Student: The target is a DinB-like domain-containing protein from Actinomycetes.

Target sequence: MDSWTAAALDTADTCWTGMVAVLEELTDSGVHRRLPVDGSNSPYAVAHHCVEMTRWWLGTFGCGLALPRDRAAEFEATGSLPELLARIRSTRTDMITWTEQILRDGIVARDATGTTADVDLATVSPQWVILHVVHELAQHLGQMQVTRDMLRA

Starting nanobody, numbered sequentially: EVQLVESGGGLVQPGGSLTLSCAASGFTVSTSTMIWYRQAPGKKRELVAGIEPSGRISFMDSVKGRFTISRDNAKNSVYLQMNSLRAEDTAVYYCATVARIDGRLRNVWGQGTLVTVSS

Backbone model:
């Protein structure tokens, strides 16, 4: 694994670790709470989005895999914390393999649908896709940390 | 060697029910992401339902409330129960998983089972 790939994956792993810490601190009773602001999302919903986003960009778009997708879970009270943590664990592992495969073989499914990103899917590089995922994880980690802090205040 | 064998397709009237089965070998369904796809003539493949190792289940919108998915770890099998079938559900249904083949992650598909909903 070259130094660029190692740095990108290490950064992503730091983000996942931070998200797990937030979720575990809030526990199953707290992860679905929201700030009293229009459009706010619970820590559970944000972390669920990160799982689905990572799977789509790396698994589906990058590697051409058919994977389950649940875009409505943000508004559903059906997920438990242990279940989400299990999906996070599998995504952290799969992200390593997907990243290596994309960098080795290129992007497979440029015709895939299901993103709202303002970008030309036909032209993005493998490196851009990997860094876009890392950027989204870091942004959402910050969102979750602020939410946790405000819920505890 | 990862293999998937679908069964249970057939001809059924609108409003009827079918149970599709997917028998897996070469891997364990309880630790794998398992997916049902379908493809009707002239249409794109659609991801119908999935079950993850975590137990999380997902469905496409048009089948929610009509279809259920389950797994039987003792039989290493996944089932798709289809109720209230409609003409639009007519398709070849495929079971799929993700496996490592020649150093790459790829979907492995069964041969498919035909479901025809017709009066």
């Amino acid at each position: 694994m070259d130094s660029w790939t190692a740095a990108a994956l290490d950064t992503a792993d730091t983000c996942w670790t931070g998200m797990v810490a937030v979720l575990e601190e809030l526990t199953d009773s707290g992860v679905h709470r929201r700030l009293p602001v229009d459009g706010s999302n619970s820590p559970y919903a944000v972390a669920h989005h990160c799982v689905e986003m990572t799977r789509w960009w790396l698994g589906t778009f990058g590697c051409g895999l058919a994977l389950p997708r649940d875009r409505a879970a943000e508004f559903e009270a059906t997920g438990s914390l242990p279940e989400l943590l299990a999906r996070i664990r599998s995504t952290r592992t799969d992200m390593i393999t997907w990243t290596e495969q994309i960098l080795r073989d290129g992007i497979v499914a440029r015709d895939a649908t299901g993103t709202t990103a303002d970008v030309d899917l036909a032209t993005v590089s493998p490196q851009w896709v990997i860094l876009h995922v890392v950027h989204e994880l870091a942004q959402h980690l910050g969102q979750m940390q602020v939410t946790r802090d405000m819920l505890r205040a | 060697e990862v293999q998937l064998v679908e069964s249970g397709g057939g001809l059924v009237q609108p409003g009827g029910s079918l149970t599709l089965s997917c028998a897996a070998s070469g891997f364990t369904v309880s630790t794998s992401t398992m997916i049902w796809y379908r493809q009707a003539p002239g249409k794109k493949r659609e991801l119908v339902a999935g079950i993850e190792p975590s137990g999380r289940i997902s469905f496409m919108d048009s089948v929610k409330g009509r279809f259920t998915i389950s797994r039987d770890n003792a039989k290493n099998s996944v089932y798709l129960q289809m109720n209230s079938l409609r003409a639009e559900d007519t398709a070849v249904y495929y079971c799929a998983t993700v496996a490592r083949i020649d150093g790459r992650l790829r979907n492995v598909w069964g041969q498919g089972t035909l479901v025809t909903v017709s009066s």

All structures and binding effects here are computed, not measured.

What happens with the binder swaps p.Arg56Leu, p.Arg104Ile and p.Leu105Lys?

Tutor: They are expected to reduce affinity greatly, so the starting nanobody remains the reference. There, binder Arg56 in CDR2 forms salt bridges with target Asp70 and Glu83. In CDR3, binder Arg104 pairs with target Asp105, and Leu105 rests against target Leu65 and Thr97. The variant cannot be placed reliably, but it removes both arginine charges and may push lysine against a hydrophobic patch.

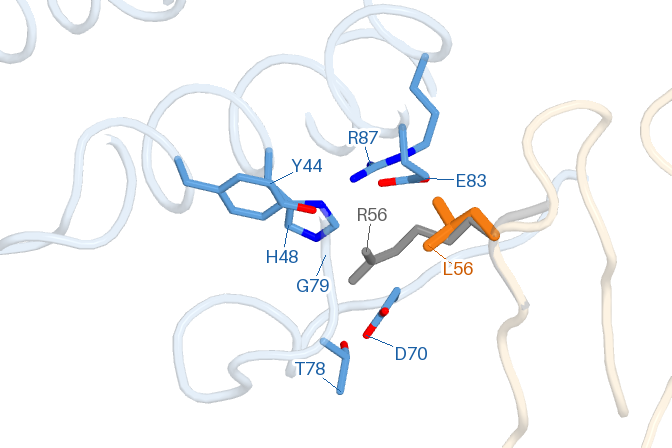
The p.Arg56Leu swap overlaid on the reference pose near target Asp70 and Glu83, with the old side chain gray, the new orange and target residues blue. Dashes in these pictures mark polar contacts in a single prediction; a bond that most other predictions lack is treated as absent in the text.

Student: What about p.Thr33Asn, p.Arg56Ser and p.Asn107Gln?

Tutor: The predicted effect is strongly negative, and no dependable complex emerges. In the reference, binder Thr33 in CDR1 touches target Pro68, and Asn107 in CDR3 hydrogen-bonds to the backbone of target Ala66. Serine cannot replace arginine's salt bridges, and glutamine may be too long for that backbone bond.

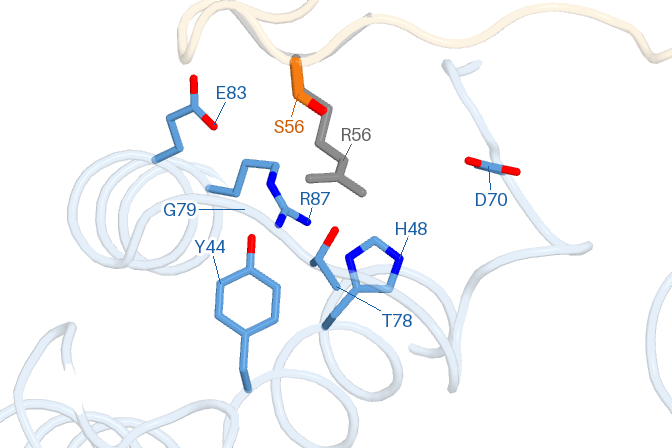
The p.Arg56Ser swap near target Tyr44, Asp70 and Glu83.

Student: And p.Thr28Ala, p.Ile35Ala and p.Glu52Gln?

Tutor: This design is predicted to be advantageous and becomes the reference. Binder Gln52 in CDR2 gives up a salt bridge to target Arg55, but also removes a negative charge near the target's own Glu52, possibly easing repulsion. Binder Ala35 in CDR1 keeps touching target Pro68 while releasing Ala66 and Leu67, and framework Tyr37 gains a hydrogen bond to target Ala66's backbone. Binder Gly103 loses its backbone bond to target Arg104, and position 28 has no stable contact either way. No single swap can take the credit.

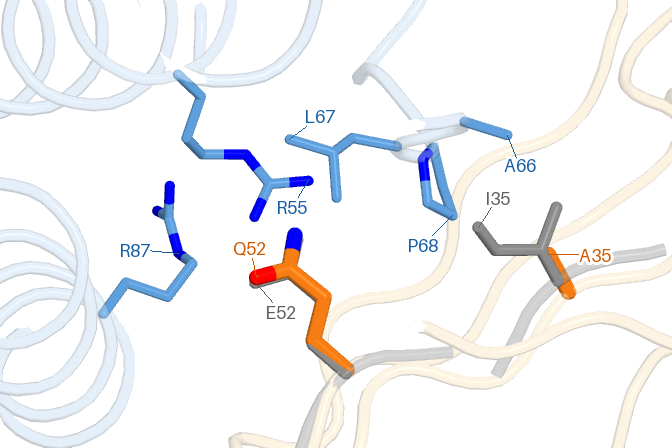
The p.Glu52Gln and p.Ile35Ala swaps near target Arg55, Pro68 and Arg87.

Student: How do p.Gln52Leu, p.Arg56Ser and p.Asn107Gln fare?

Tutor: They are computed to be highly unfavorable, leaving the binding mode uncertain. Binder Gln52 only grazes target Arg55 and Arg87. The likelier costs are Arg56's salt bridges and Asn107's hydrogen bonds, which now reach the target backbone at Gly64 and Ala66.

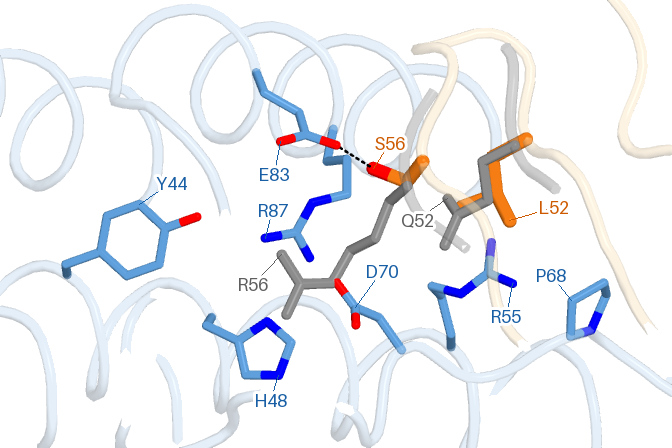
The p.Arg56Ser and p.Gln52Leu swaps near target Arg55, Asp70 and Arg87.

Student: Suppose p.Arg56Ser and p.Asn107Gln come with p.Phe59Tyr?

Tutor: That is predicted to be very harmful, with no trustworthy placement. Binder Phe59 in CDR2 merely brushes target Arg71, and tyrosine adds just a hydroxyl, so suspicion falls on the recurring pair.

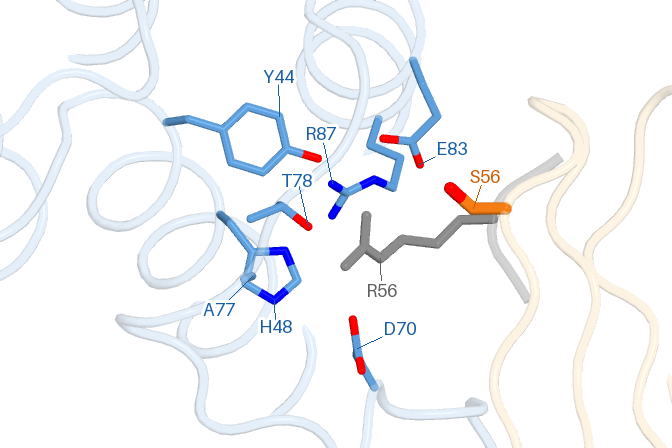
The p.Arg56Ser swap overlaid on the reference pose near target Asp70 and Glu83.

Student: What of p.Arg56Ser, p.Leu105Pro and p.Asn107Gln?

Tutor: Affinity is expected to fall sharply. The complex is unresolved, but proline adds a plausible problem: it restricts the loop and lacks an amide hydrogen, where binder Leu105 makes a backbone hydrogen bond with target Gln101.

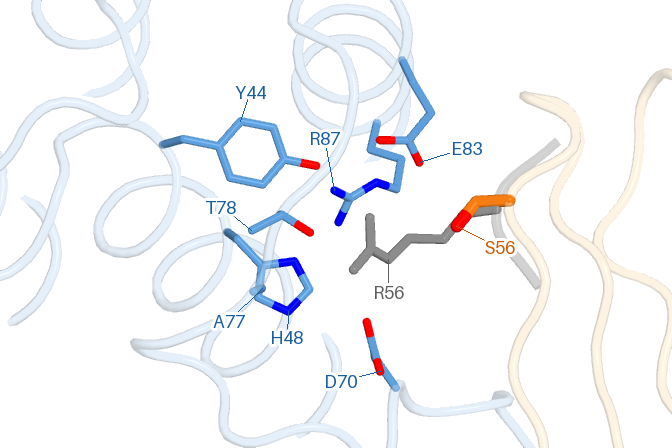
The p.Arg56Ser swap overlaid on the reference pose near target Tyr44 and Asp70.

Student: And p.Gln52Glu with p.Arg56Ser and p.Asn107Gln?

Tutor: The set is predicted to be severely damaging, with no convincing fit. The starting nanobody docks with glutamate at 52, which again points to the other swaps, although their effects cannot be separated.

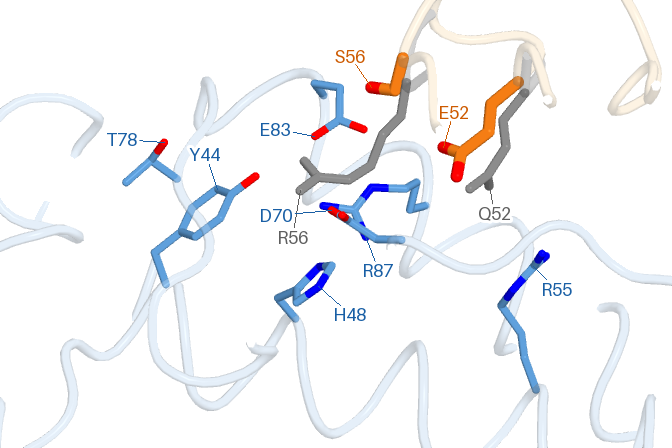
The p.Arg56Ser and p.Gln52Glu swaps overlaid on the reference pose near target Arg55 and Asp70.

Student: What do p.Gln52Asp, p.Arg104Asn and p.Asn107Tyr do?

Tutor: Their predicted effect is heavily negative. Without a reliable structure, the reasons are inferences: aspartate returns negative charge to binder position 52, asparagine cannot form a salt bridge with target Asp105, and tyrosine may crowd target Gly64 and Ala66.

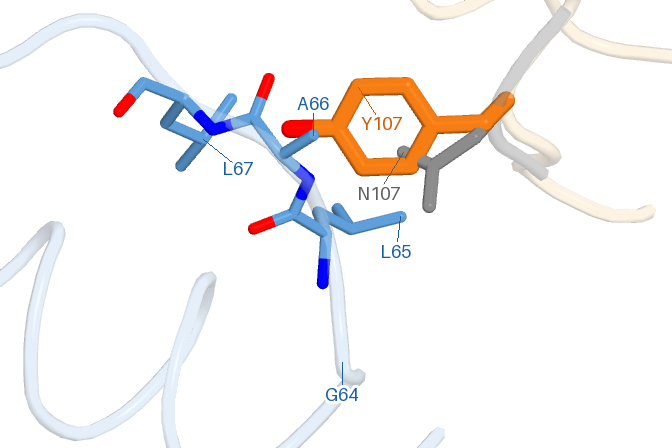
The p.Asn107Tyr swap overlaid on the reference pose near target Gly64 to Leu67.

Student: How about p.Arg100Leu, p.Leu105His and p.Arg106Leu, all in CDR3?

Tutor: They are computed to be very unfavorable, and the binder finds no clear position. Its Arg100 and Arg106 only skim target Thr97 and Leu65, respectively, whereas Leu105 nestles against both. Polar histidine may suit that patch poorly, and losing the arginines could alter the loop.

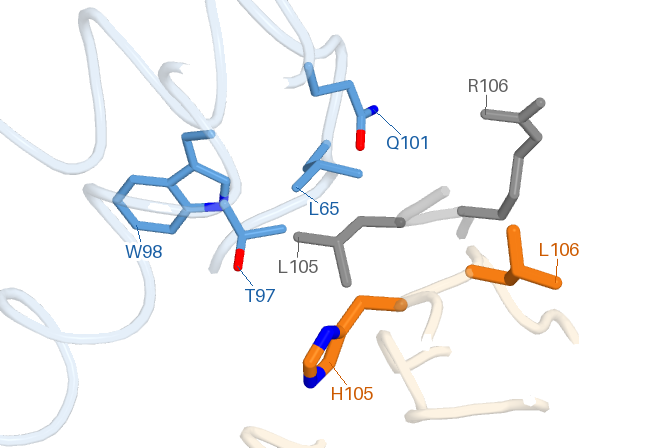
The p.Leu105His and p.Arg106Leu swaps overlaid on the reference pose near target Leu65 and Thr97.

Student: And p.Ser58Gly, p.Arg104Tyr and p.Leu105Lys?

Tutor: These are expected to reduce affinity substantially, and the docking is uncertain. Binder Ser58 in CDR2 lightly meets target Pro68 to Asp70, and glycine may loosen it. Tyrosine removes the charge facing target Asp105, while lysine brings one toward hydrophobic target Leu65.

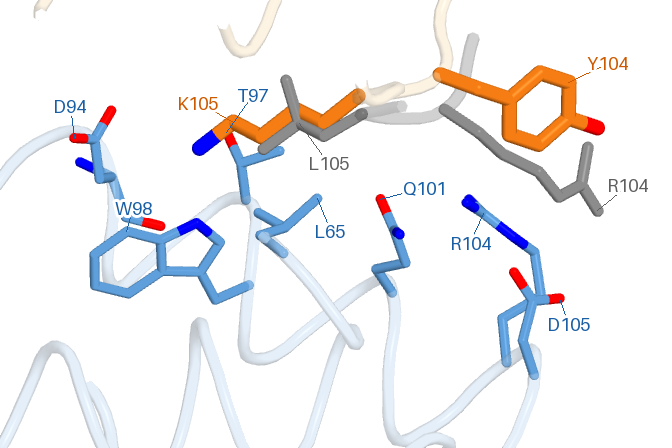
The p.Leu105Lys and p.Arg104Tyr swaps overlaid on the reference pose near target Leu65 and Asp105.

Student: What follows from p.Ser58Arg, p.Arg104Glu and p.Leu105Tyr?

Tutor: The design is predicted to be highly damaging. No credible arrangement emerges, but glutamate could repel target Asp105, and the larger side chains at binder positions 58 and 105 may not fit.

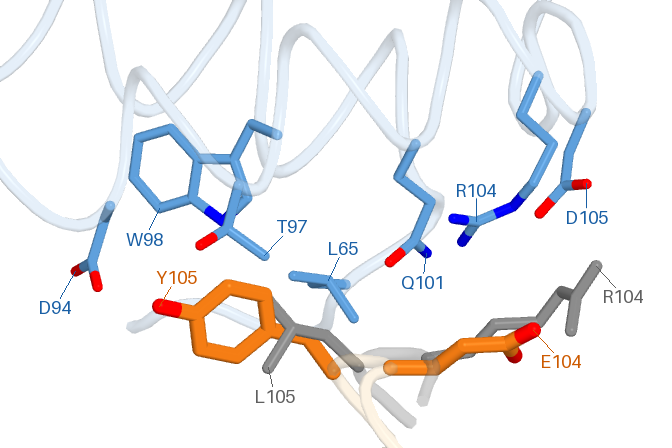
The p.Leu105Tyr and p.Arg104Glu swaps overlaid on the reference pose near target Thr97 and Asp105.

Student: What about p.Phe59Glu, p.Arg104Asn and p.Asn107Trp?

Tutor: The computed effect is strongly negative, with the new contacts unknown. Binder position 104 again loses its charge, and tryptophan probably cannot reproduce Asn107's close hydrogen bonding to the target backbone.

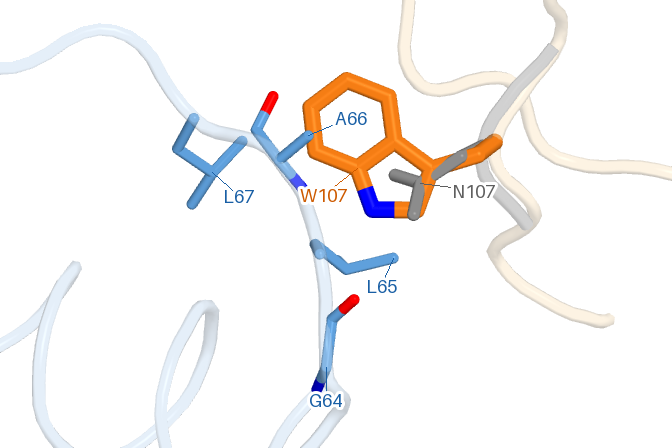
The p.Asn107Trp swap overlaid on the reference pose near target Gly64 and Ala66.

Student: And p.Phe59Asp, p.Gly103Gln and p.Arg106Leu?

Tutor: They are predicted to be very harmful, yielding no settled complex. All three original residues have only glancing contacts, which do not explain the result. Perhaps CDR3 needs glycine's flexibility at 103.

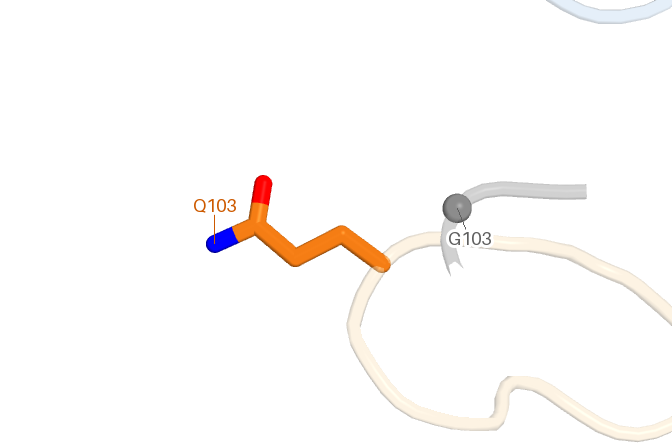
The p.Gly103Gln swap overlaid on the reference pose, with no target residue close enough to draw.

Student: How do p.Gly50Ala, p.Ser54Gly and p.Asn107Ile compare?

Tutor: They are computed to be far less favorable than the reference, and placement is unreliable. In CDR2, alanine adds a methyl near target Pro68, while glycine removes the Ser54 hydroxyl that bonds to target Glu83. Isoleucine's side chain cannot make binder Asn107's hydrogen bonds.

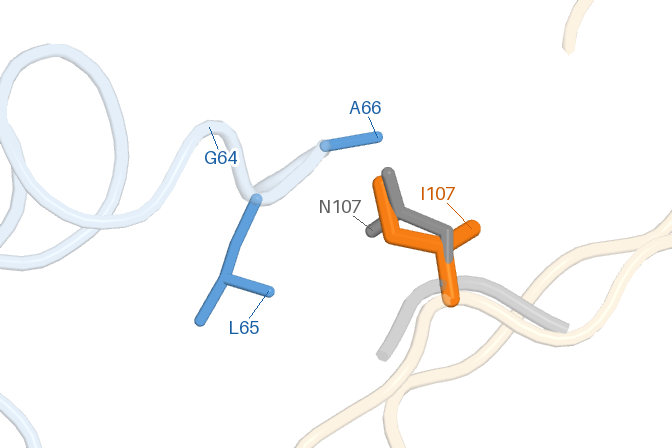
The p.Asn107Ile swap overlaid on the reference pose near target Gly64 to Ala66.

Student: What of p.Thr33Glu, p.Gly50Tyr and p.Leu105Ile?

Tutor: This design is expected to enhance affinity and becomes the reference. Binder Glu33 still touches target Pro68 and adds a salt bridge to Arg55. Binder Tyr50 lies against that proline, which glycine hardly reaches, and aromatic rings often pack well with proline. Binder Ile105 preserves leucine's contacts, and Gly103 regains its backbone bond to target Arg104. Together, the gains seem to outweigh lost packing by binder Ala35 and Tyr37 and the lost bond from Ser54 to target Glu83.

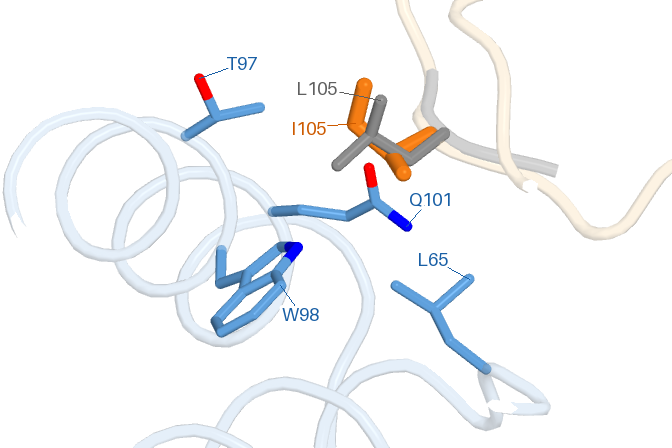
The p.Leu105Ile swap near target Leu65, Thr97 and Gln101.

Student: And p.Ser54His, p.Arg56Glu and p.Arg104Asn?

Tutor: The predicted effect is strongly negative. Binder Glu56 loses the salt bridge to target Asp70 and sits near the similarly charged Glu83. Binder Asn104 trades the bridge to target Asp105 for a hydrogen bond to target Arg104, and His54 just brushes target Ala86. Poorer charge matching is the likely cause.

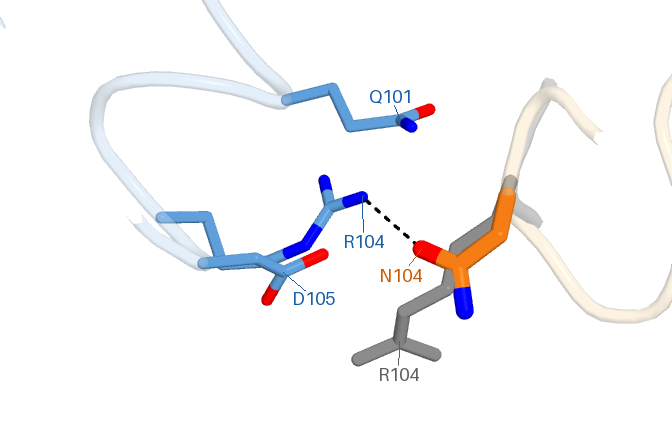
The p.Arg104Asn swap near target Gln101, Arg104 and Asp105.

Student: Which design is best overall?

Tutor: The one carrying p.Thr28Ala, p.Thr33Glu, p.Ile35Ala, p.Gly50Tyr, p.Glu52Gln and p.Leu105Ile. It is computed to be far more favorable than the start, with moderate confidence in its interface.

Its sequence: EVQLVESGGGLVQPGGSLTLSCAASGFAVSTSEMAWYRQAPGKKRELVAYIQPSGRISFMDSVKGRFTISRDNAKNSVYLQMNSLRAEDTAVYYCATVARIDGRIRNVWGQGTLVTVSS

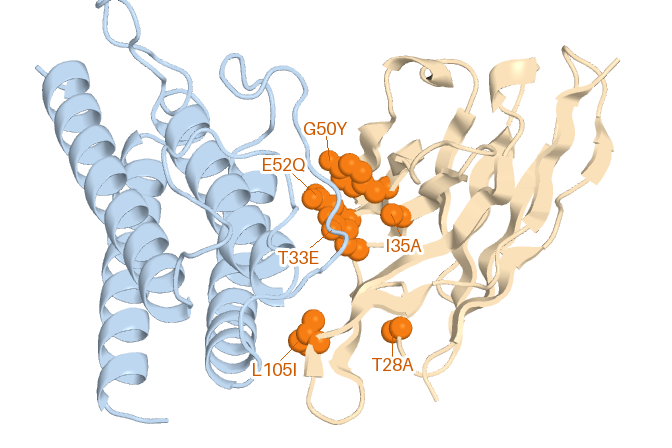
The final complex, with the target pale blue, the binder pale orange and side chains that differ from the start as orange spheres.

Student: What does this target want from a binder?

Tutor: The predictions favor covering the target loop from Gly64 to Pro68. Binder Tyr50 and Leu47 pack against its proline, Val98 and an aliphatic residue at 105 against its Leu65, and Trp109 against its Ala66, while Tyr37 and compact, polar Asn107 hydrogen-bond to its backbone. Around that loop, they favor complementary charges: binder Glu33 for target Arg55, and arginines at 56 and 104 for target Asp70 and Asp105.

They disfavor designs that remove those arginines, replace Asn107, or put charged, aromatic or proline residues at 105. Because the swaps always come in groups, each preference remains an inference.